Engineer: The target is a bacterial nitrate reductase: MSNKHGRRGFFKEALSQILQPVAEILEKPDPAIVEMPAAMLLRPPGALPEEEFLEKCLRCGNCVKNCPAEAILPLESDDPGLMQTPYINPTLQPCVICDSLACMYVCPSGALQSVFAEDIAMGIAVFTADTCLRSKEITCTYCVDSCPIGEDAITFSPTGLVEVLTPGCTGCGVCQHVCPTSPKSIVIEPLR

The starting minibinder is: QKKVYIKITPDSIYISEDEEEGREVSLEELLEYAKKNPDNLYIVVFEEYEPSKEVRGASREVMLLLMKNGFEVEADFKNKGKRAQQ

The two are predicted to dock like this:
């Protein structure tokens, strides 16, 4: 049983006087307290490969503070090697490939390298057709319409399904954010 | 907490308490100032949309020096999210 799916209703029978609706307790975890394995953490644009990133990151929070979309969050983790390192949860707020890319310029250690927007490679969007509304013949264009890169990164295939174009995809997560399905039918897989 | 703003050009470092132009200091003078005022928040301000390589390098050096010496340091990028347009 995953904690993601196992929280509904398990504690209703324990003590009714202290039973709060599980939905109210679990409605919105604090974004600053998100526990994820290191292999699943999406790093801000320009991040070095994960091992080198962890060595260089000063956990200073400059990138968090200066992100104009407020996409970058400091990780709360029991792992001291990961604690306070910056990450993005695209479901909450993705990188928007902003004009300034201030996160790269304010990084004092170079854990975030200055790269051109076209060279950003945070990860790759992975499409799951089975859950997508388009596979059920319901019109949906949100991911394609919202991509900051546009048709060079995401488009519709000849069969009408979503197609991610790896050379153009930055891995920013806008497509994941706007996907209406739960679970999301398009998610970012971080590159390490 | 008192905030001290640090502005860096290719050739100079300026500090101020009110985000104005401030006074010019050397790196050594900045460190001495910080040692006398260890509880201040030191804020390196990036005013340019695309800081030059020299400004980025100097800004990084200043931030690292102050952090290495135990001072509280932040960066503030003034032109977040939008390139200055012609």
């Amino acid at each position: 049983m995953s904690n993601k799916h196992g929280r509904r209703g398990f504690f209703k029978e324990a003590l009714s006087q202290i039973l709060q609706p599980v939905a109210e307790i679990l409605e919105k975890p604090d974004p600053a307290i998100v526990e994820m394995p290191a292999a699943m953490l999406l790093r801000p644009p320009g991040a070095l490969p994960e091992e080198e990133f962890l060595e260089k990151c000063l956990r200073c929070g400059n990138c968090v503070k200066n992100c104009p979309a407020e996409a970058i969050l400091p990780l709360e983790s029991d792992d001291p090697g990961l604690m306070q390192t910056p990450y993005i949860n695209p479901t909450l707020q993705p990188c928007v490939i902003c004009d300034s890319l201030a996160c790269m310029y304010v990084c004092p250690s170079g854990a975030l390298q200055s790269v051109f927007a076209e060279d950003i490679a945070m990860g790759i969007a992975v499409f799951t057709a089975d859950t997508c509304l388009r596979s059920k013949e319901i019109t949906c264009t949100y991911c394609v319409d919202s991509c900051p890169i546009g048709e060079d990164a995401i488009t519709f295939s000849p069969t009408g399904l979503v197609e991610v174009l790896t050379p153009g995809c930055t891995g920013c997560g806008v497509c994941q954010h706007v996907c209406p399905t739960s679970p999301k039918s398009i998610v970012i897989e971080p590159l390490r | 907490q008192k905030k001290v703003y640090i502005k860096i050009t290719p050739d100079s470092i300026y500090i101020s308490e009110d985000e104005e132009e401030g006074r010019e200091v050397s790196l050594e003078e900045l460190l001495e100032y910080a040692k006398k005022n260890p509880d201040n928040l030191y804020i390196v301000v990036f005013e340019e949309y695309e800081p030059s390589k020299e400004v980025r390098g100097a800004s990084r050096e200043v931030m690292l020096l102050l952090m290495k010496n135990g001072f509280e340091v932040e960066a503030d990028f003034k032109n977040k999210g939008k390139r200055a347009q012609q």

Analyst: All structures and binding changes here are a model's predictions for each variant, not measurements.

Engineer: What happens with aspartate in place of Leu64, which rests against target Pro108 from the binder's second helix?

Analyst: The mutation is computed to be unfavorable, and no reliable binding arrangement emerges. A charged carboxylate probably makes a poor partner for the nonpolar proline ring.

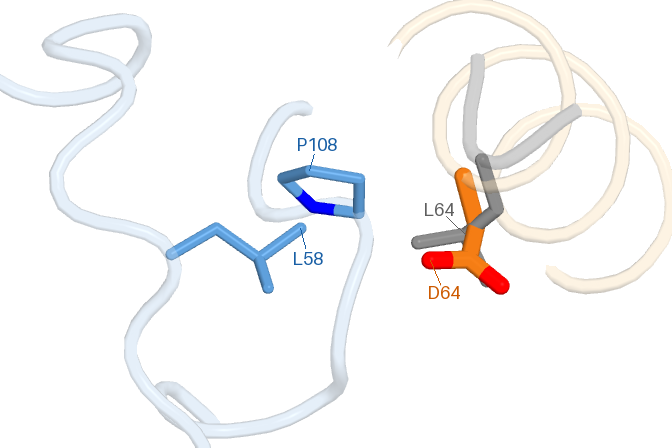
Aspartate in place of Leu64 near target Leu58 and Pro108, with the old side chain gray, the new one orange and target residues blue. The close-ups each come from a single predicted structure, whose polar contacts are dashed; only those that persist from model to model count as bonds in the text.

Engineer: On strand 4, binder Glu74 forms a salt bridge with target Lys65, and Asp76 grazes target Asn66. What about leucine in place of Glu74 and isoleucine in place of Asp76?

Analyst: The calculation strongly disfavors the pair and cannot place the binder confidently. Losing the salt bridge is a plausible cause, though either mutation could contribute.

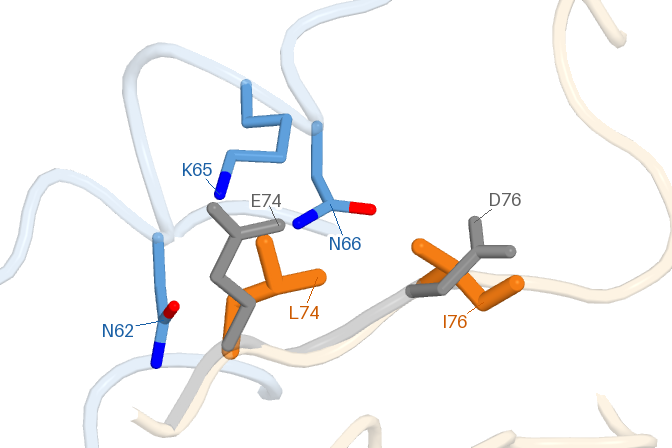
Leucine and isoleucine in place of Glu74 and Asp76, overlaid on the parent's pose near target Asn62, Lys65 and Asn66.

Engineer: And tyrosine in place of Phe46, with glutamate in place of Asn79? Phe46, on strand 3, contacts target Val106, while loop residue Asn79 brushes target Ser100.

Analyst: This variant is less likely to bind, by the model, and its placement is uncertain. A hydroxyl may suit the valine poorly, or the added charge may be unwelcome.

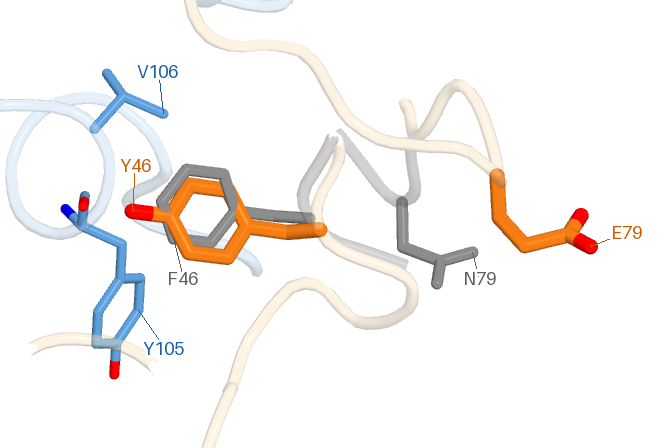
Tyrosine and glutamate in place of Phe46 and Asn79, overlaid on the parent's pose near target Tyr105 and Val106.

Engineer: Binder loop residue Tyr49 lies against target Asp99 and Ser100, hydrogen-bonding to their backbone. What about phenylalanine in place of Tyr49, plus asparagine in place of the salt-bridging Glu74?

Analyst: Together they are computed to be unfavorable, with no dependable complex. Both the hydroxyl and the negative charge disappear, and either loss could matter.

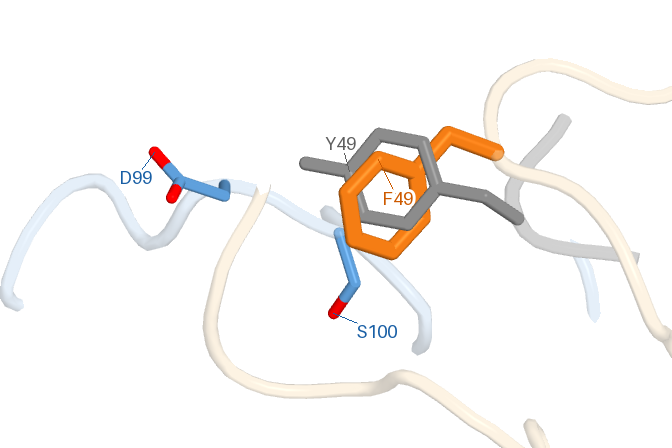
Phenylalanine in place of Tyr49, near target Asp99 and Ser100.

Engineer: Consider alanine in place of Lys80 and arginine in place of Gly81. In this binder loop, Lys80 contacts target Asn66 and Pro68, while Gly81 skims target Pro68, Asp99 and Ser100.

Analyst: The calculation is essentially indifferent, so the parent stays. Ala80 makes only glancing contact, but Arg81 hydrogen-bonds to the backbone of target Lys65. Binder Phe77 also gains target Ser100, and binder Ala84 reaches Pro68, so gains may offset losses.

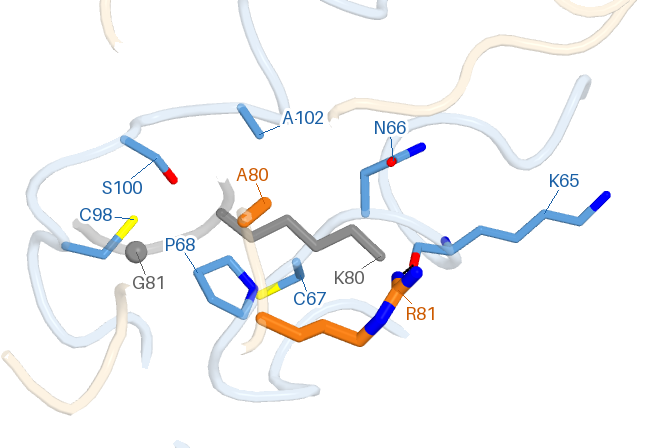
Alanine and arginine in place of Lys80 and Gly81, near target Lys65, Asn66, Pro68 and Ser100.

Engineer: What does asparagine in place of Glu74, the partner of target Lys65, do alone?

Analyst: It is strongly disfavored, leaving no trustworthy pose. Shorter and neutral, asparagine cannot form the salt bridge, which likely explains the loss. Why the penalty is milder alongside binder Phe49 is unclear.

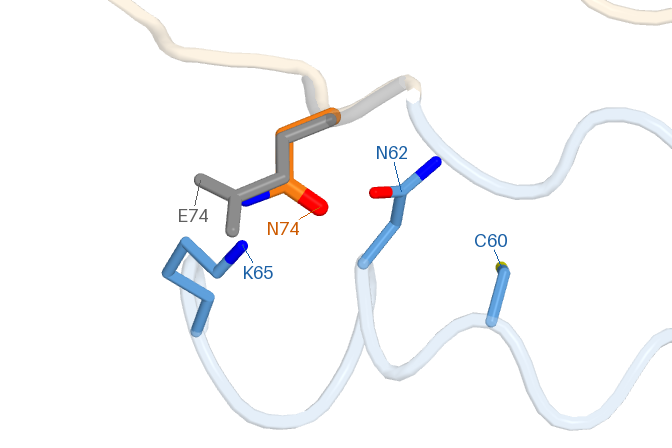
Asparagine in place of Glu74, overlaid on the parent's pose near target Cys60, Asn62 and Lys65.

Engineer: And tyrosine in place of Glu74, facing that same lysine?

Analyst: That is computed to be unfavorable, though less severely, and the binder's position is again unresolved. A ring might offer the lysine some contact, but every replacement here points to a preference for negative charge.

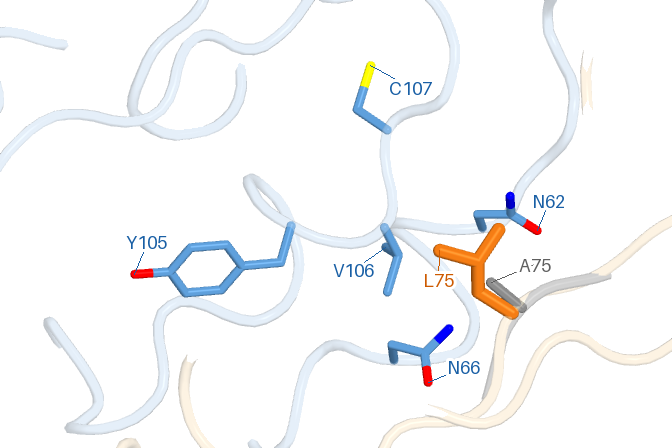
Tyrosine in place of Glu74, overlaid on the parent's pose near target Cys60, Asn62 and Lys65.

Engineer: What about isoleucine in place of Arg56 and leucine in place of Ala75? Arg56, on helix 2, meets target Tyr105. Ala75, on strand 4, touches target Asn62 and Val106 and has backbone hydrogen bonds with Asn62 and Asn66.

Analyst: By the model, binding is much less likely, with no convincing arrangement. Leucine may crowd a strand that must lie close to the target, although its effect is not isolated.

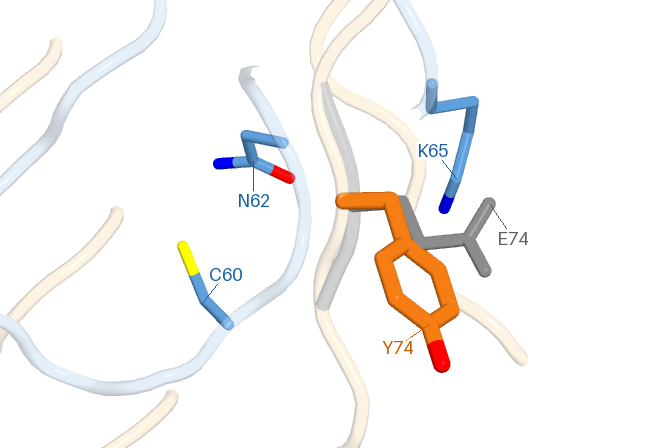
Leucine in place of Ala75, overlaid on the parent's pose near target Asn62, Asn66 and Val106.

Engineer: On helix 2, binder Arg60 touches target Pro108 and hydrogen-bonds to the backbone of Cys107 and Pro108. How does lysine in place of Arg60 fare?

Analyst: It is favored by the calculation, and this variant becomes the parent. Lys60 keeps the positive charge and the proline contact but lacks those hydrogen bonds, so the contacts do not explain the gain.

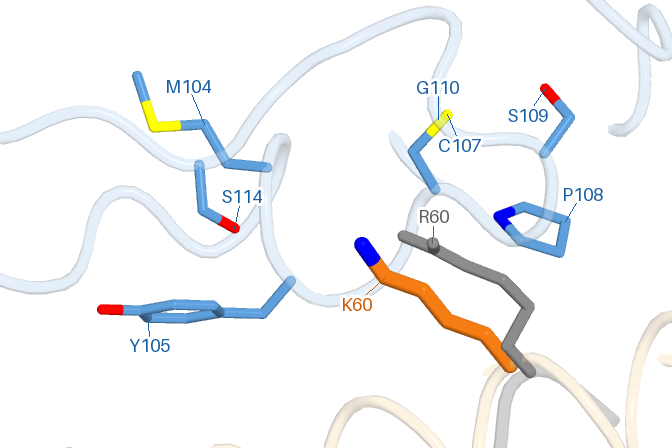
Lysine in place of Arg60, near target Met104, Tyr105, Cys107 and Pro108.

Engineer: In this parent, binder Lys80 contacts target Asn66 and has a backbone hydrogen bond with Ser100. What about tyrosine in place of Lys80?

Analyst: The mutation is computed to be unfavorable. The ring reaches target Asn66, Pro68 and Ala102, but the Ser100 bond goes. Although binder Lys60 gains contacts, Tyr49 loses its bond to target Asp99 and Leu64 leaves target Pro108. Accommodating the ring may shift the binder.

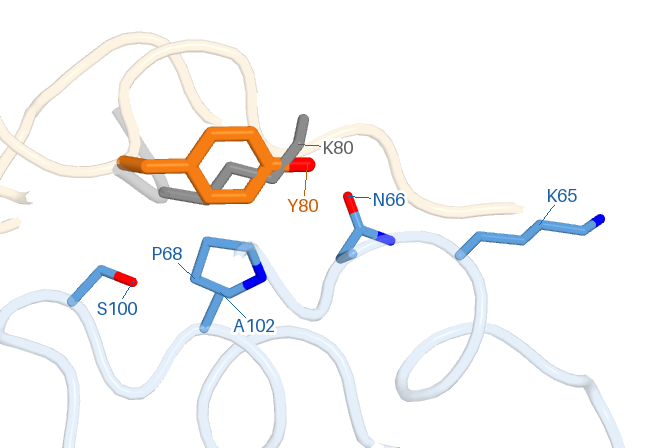
Tyrosine in place of Lys80, near target Asn66, Pro68, Ser100 and Ala102.

Engineer: And glutamate in place of Lys80, starting from those same contacts?

Analyst: The calculation disfavors it heavily. Glu80 has no consistent target contact, and binder Tyr49 loses some of its hold on target Asp99 and Ser100. Repulsion from Asp99 may contribute.

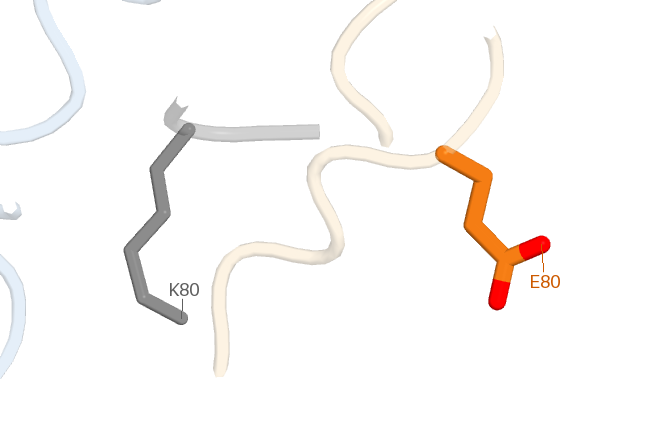
Glutamate in place of Lys80, with the parent overlaid on the variant's pose and no target residue near enough to draw.

Engineer: What about leucine in place of Lys80, beside target Asn66 and Ser100?

Analyst: That variant is far less likely to bind, by the model. Leucine still touches Asn66 but lacks the Ser100 bond, and binder Tyr49 no longer rests against Ser100. Nonpolar contact alone apparently cannot replace lysine.

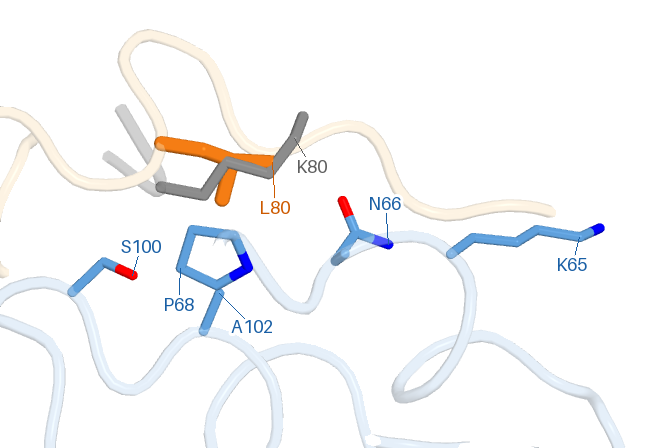
Leucine in place of Lys80, near target Asn66, Pro68 and Ser100.

Engineer: Binder Phe77, on strand 4, nestles among target Asn66, Ala102, Tyr105 and Val106, with a backbone hydrogen bond to Asn66. What does tryptophan in place of Phe77 do?

Analyst: It is computed to be highly unfavorable. The hydrogen bond survives, but packing against Asn66 and Val106 is lost, and binder Pro51 separates from target Tyr105. The larger ring probably fits this space poorly.

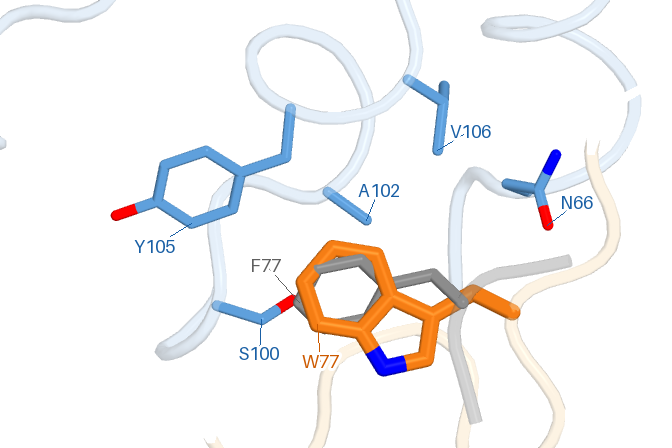
Tryptophan in place of Phe77, near target Asn66, Ala102, Tyr105 and Val106.

Engineer: And isoleucine in place of Phe46, the strand 3 contact with target Val106?

Analyst: The calculation strongly favors it, so it joins Lys60 in the parent. Ile46 only grazes Val106, while binder Lys60 gains contact with target Tyr105 and a hydrogen bond to the backbone of Met104. A smaller side chain may let helix 2 settle more snugly.

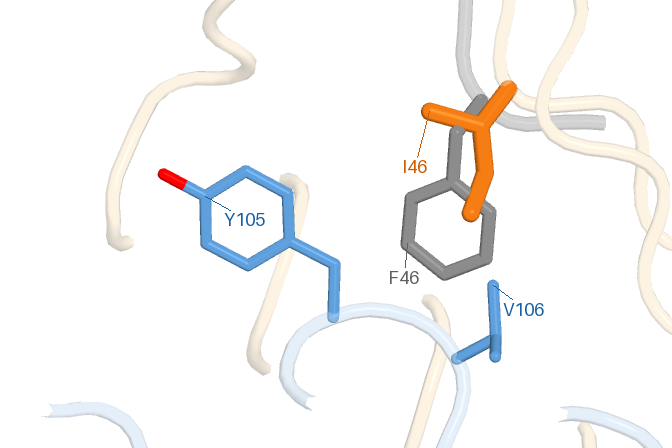
Isoleucine in place of Phe46, near target Tyr105 and Val106.

Engineer: What about leucine in place of Met67 and glutamate in place of Asp76? Met67, on helix 2, now touches target Cys60 and Pro108, while Asp76 skims target Asn66.

Analyst: Binding becomes much less likely, by the model. Leu67 keeps only Pro108, and Glu76 remains marginal. Binder Lys80 trades its bond with target Ser100 for one to the backbone of Lys65. Methionine's reach may matter, but neither mutation is tested alone.

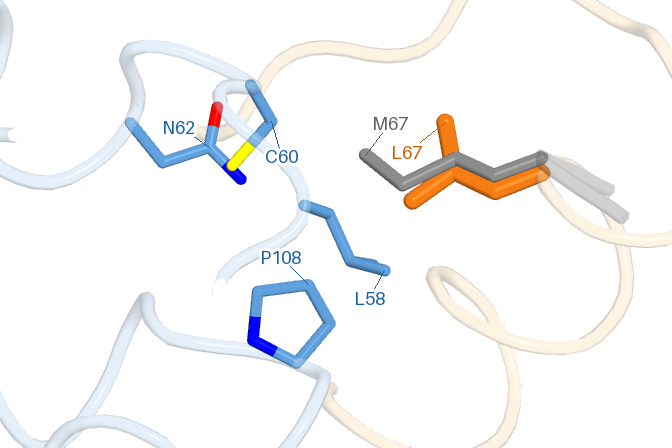
Leucine in place of Met67, near target Leu58, Cys60, Asn62 and Pro108.

Engineer: Take aspartate in place of Asn79, which now has no stable contact, with alanine in place of Lys80, the partner of target Asn66 and Ser100.

Analyst: The pair is disfavored by the calculation. Both new residues touch the target only lightly, though binder Lys60 gains a bond to the backbone of target Cys107. Losing lysine's contacts without binder Arg81 to compensate could be responsible, as could the added negative charge.

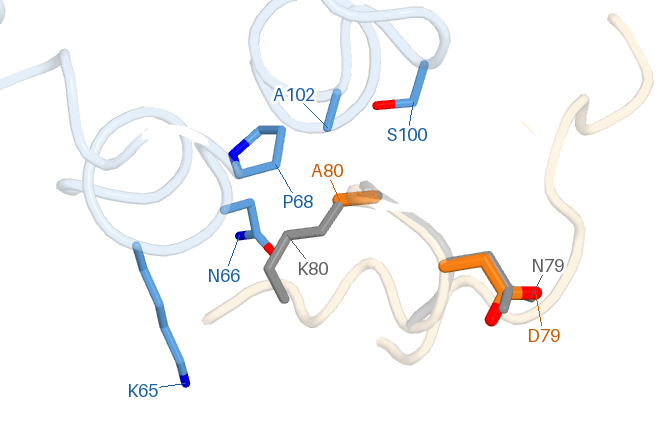
Aspartate and alanine in place of Asn79 and Lys80, near target Asn66, Pro68, Ser100 and Ala102.

Engineer: And valine in place of Arg56, which lies against target Tyr105, with arginine in place of Ala84, a loop residue without lasting contact?

Analyst: The combination is computed to be favorable, and both are kept. Val56 retains Tyr105 and Arg84 adds a backbone hydrogen bond with target Asp99, while binder Phe77 loses its packing against target Asn66. The new bond or the compact valine may help, but neither can take sole credit.

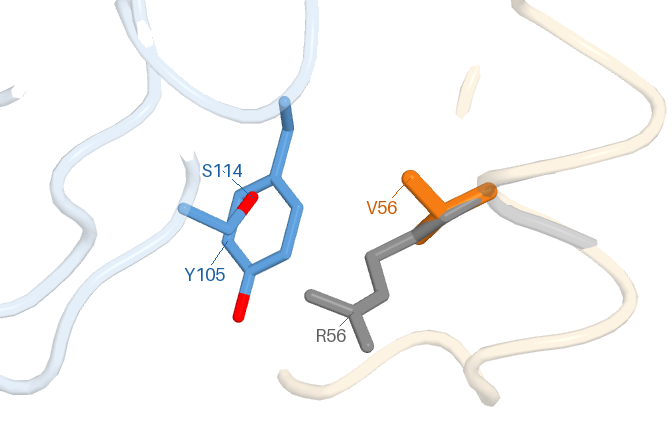
Valine in place of Arg56, near target Tyr105 and Ser114.

Engineer: Which design comes out best overall?

Analyst: The one carrying Ile46, Val56, Lys60 and Arg84. It has a confidently predicted interface and, by the model, is far more likely to bind than the start: QKKVYIKITPDSIYISEDEEEGREVSLEELLEYAKKNPDNLYIVVIEEYEPSKEVVGASKEVMLLLMKNGFEVEADFKNKGKRRQQ

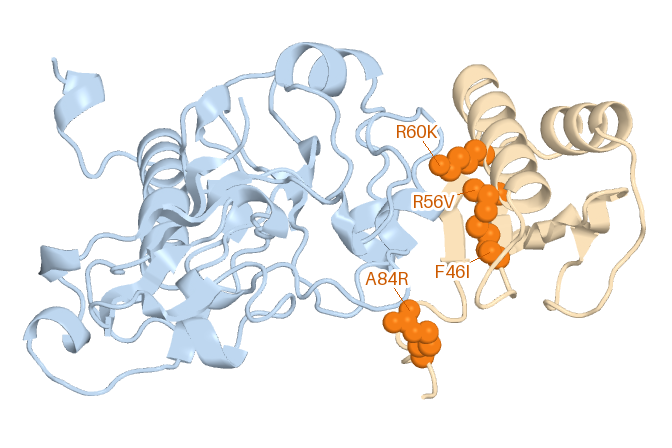
The final complex, with the target pale blue, the binder pale orange and side chains that differ from the start as orange spheres.

Engineer: What does this target want from a binder?

Analyst: On binder strand 4, the predictions favor negatively charged Glu74 against target Lys65, and backbone hydrogen bonds from Ala75 and Phe77 to the target's Asn62 and Asn66 patch. Position 77 prefers phenylalanine to tryptophan, and position 75 probably needs to stay small.

Across target Tyr105 to Pro108, they favor nonpolar contact from binder Pro51, Val56, Met63 and Met67, with lysine at 60 and isoleucine rather than an aromatic ring at 46. Binder Lys80 and Arg84 supply backbone bonds with target Ser100 and Asp99, respectively.

The predictions argue against neutralizing binder position 74, placing an acid at 64 or 80, or trading Lys80 for a bulky uncharged residue.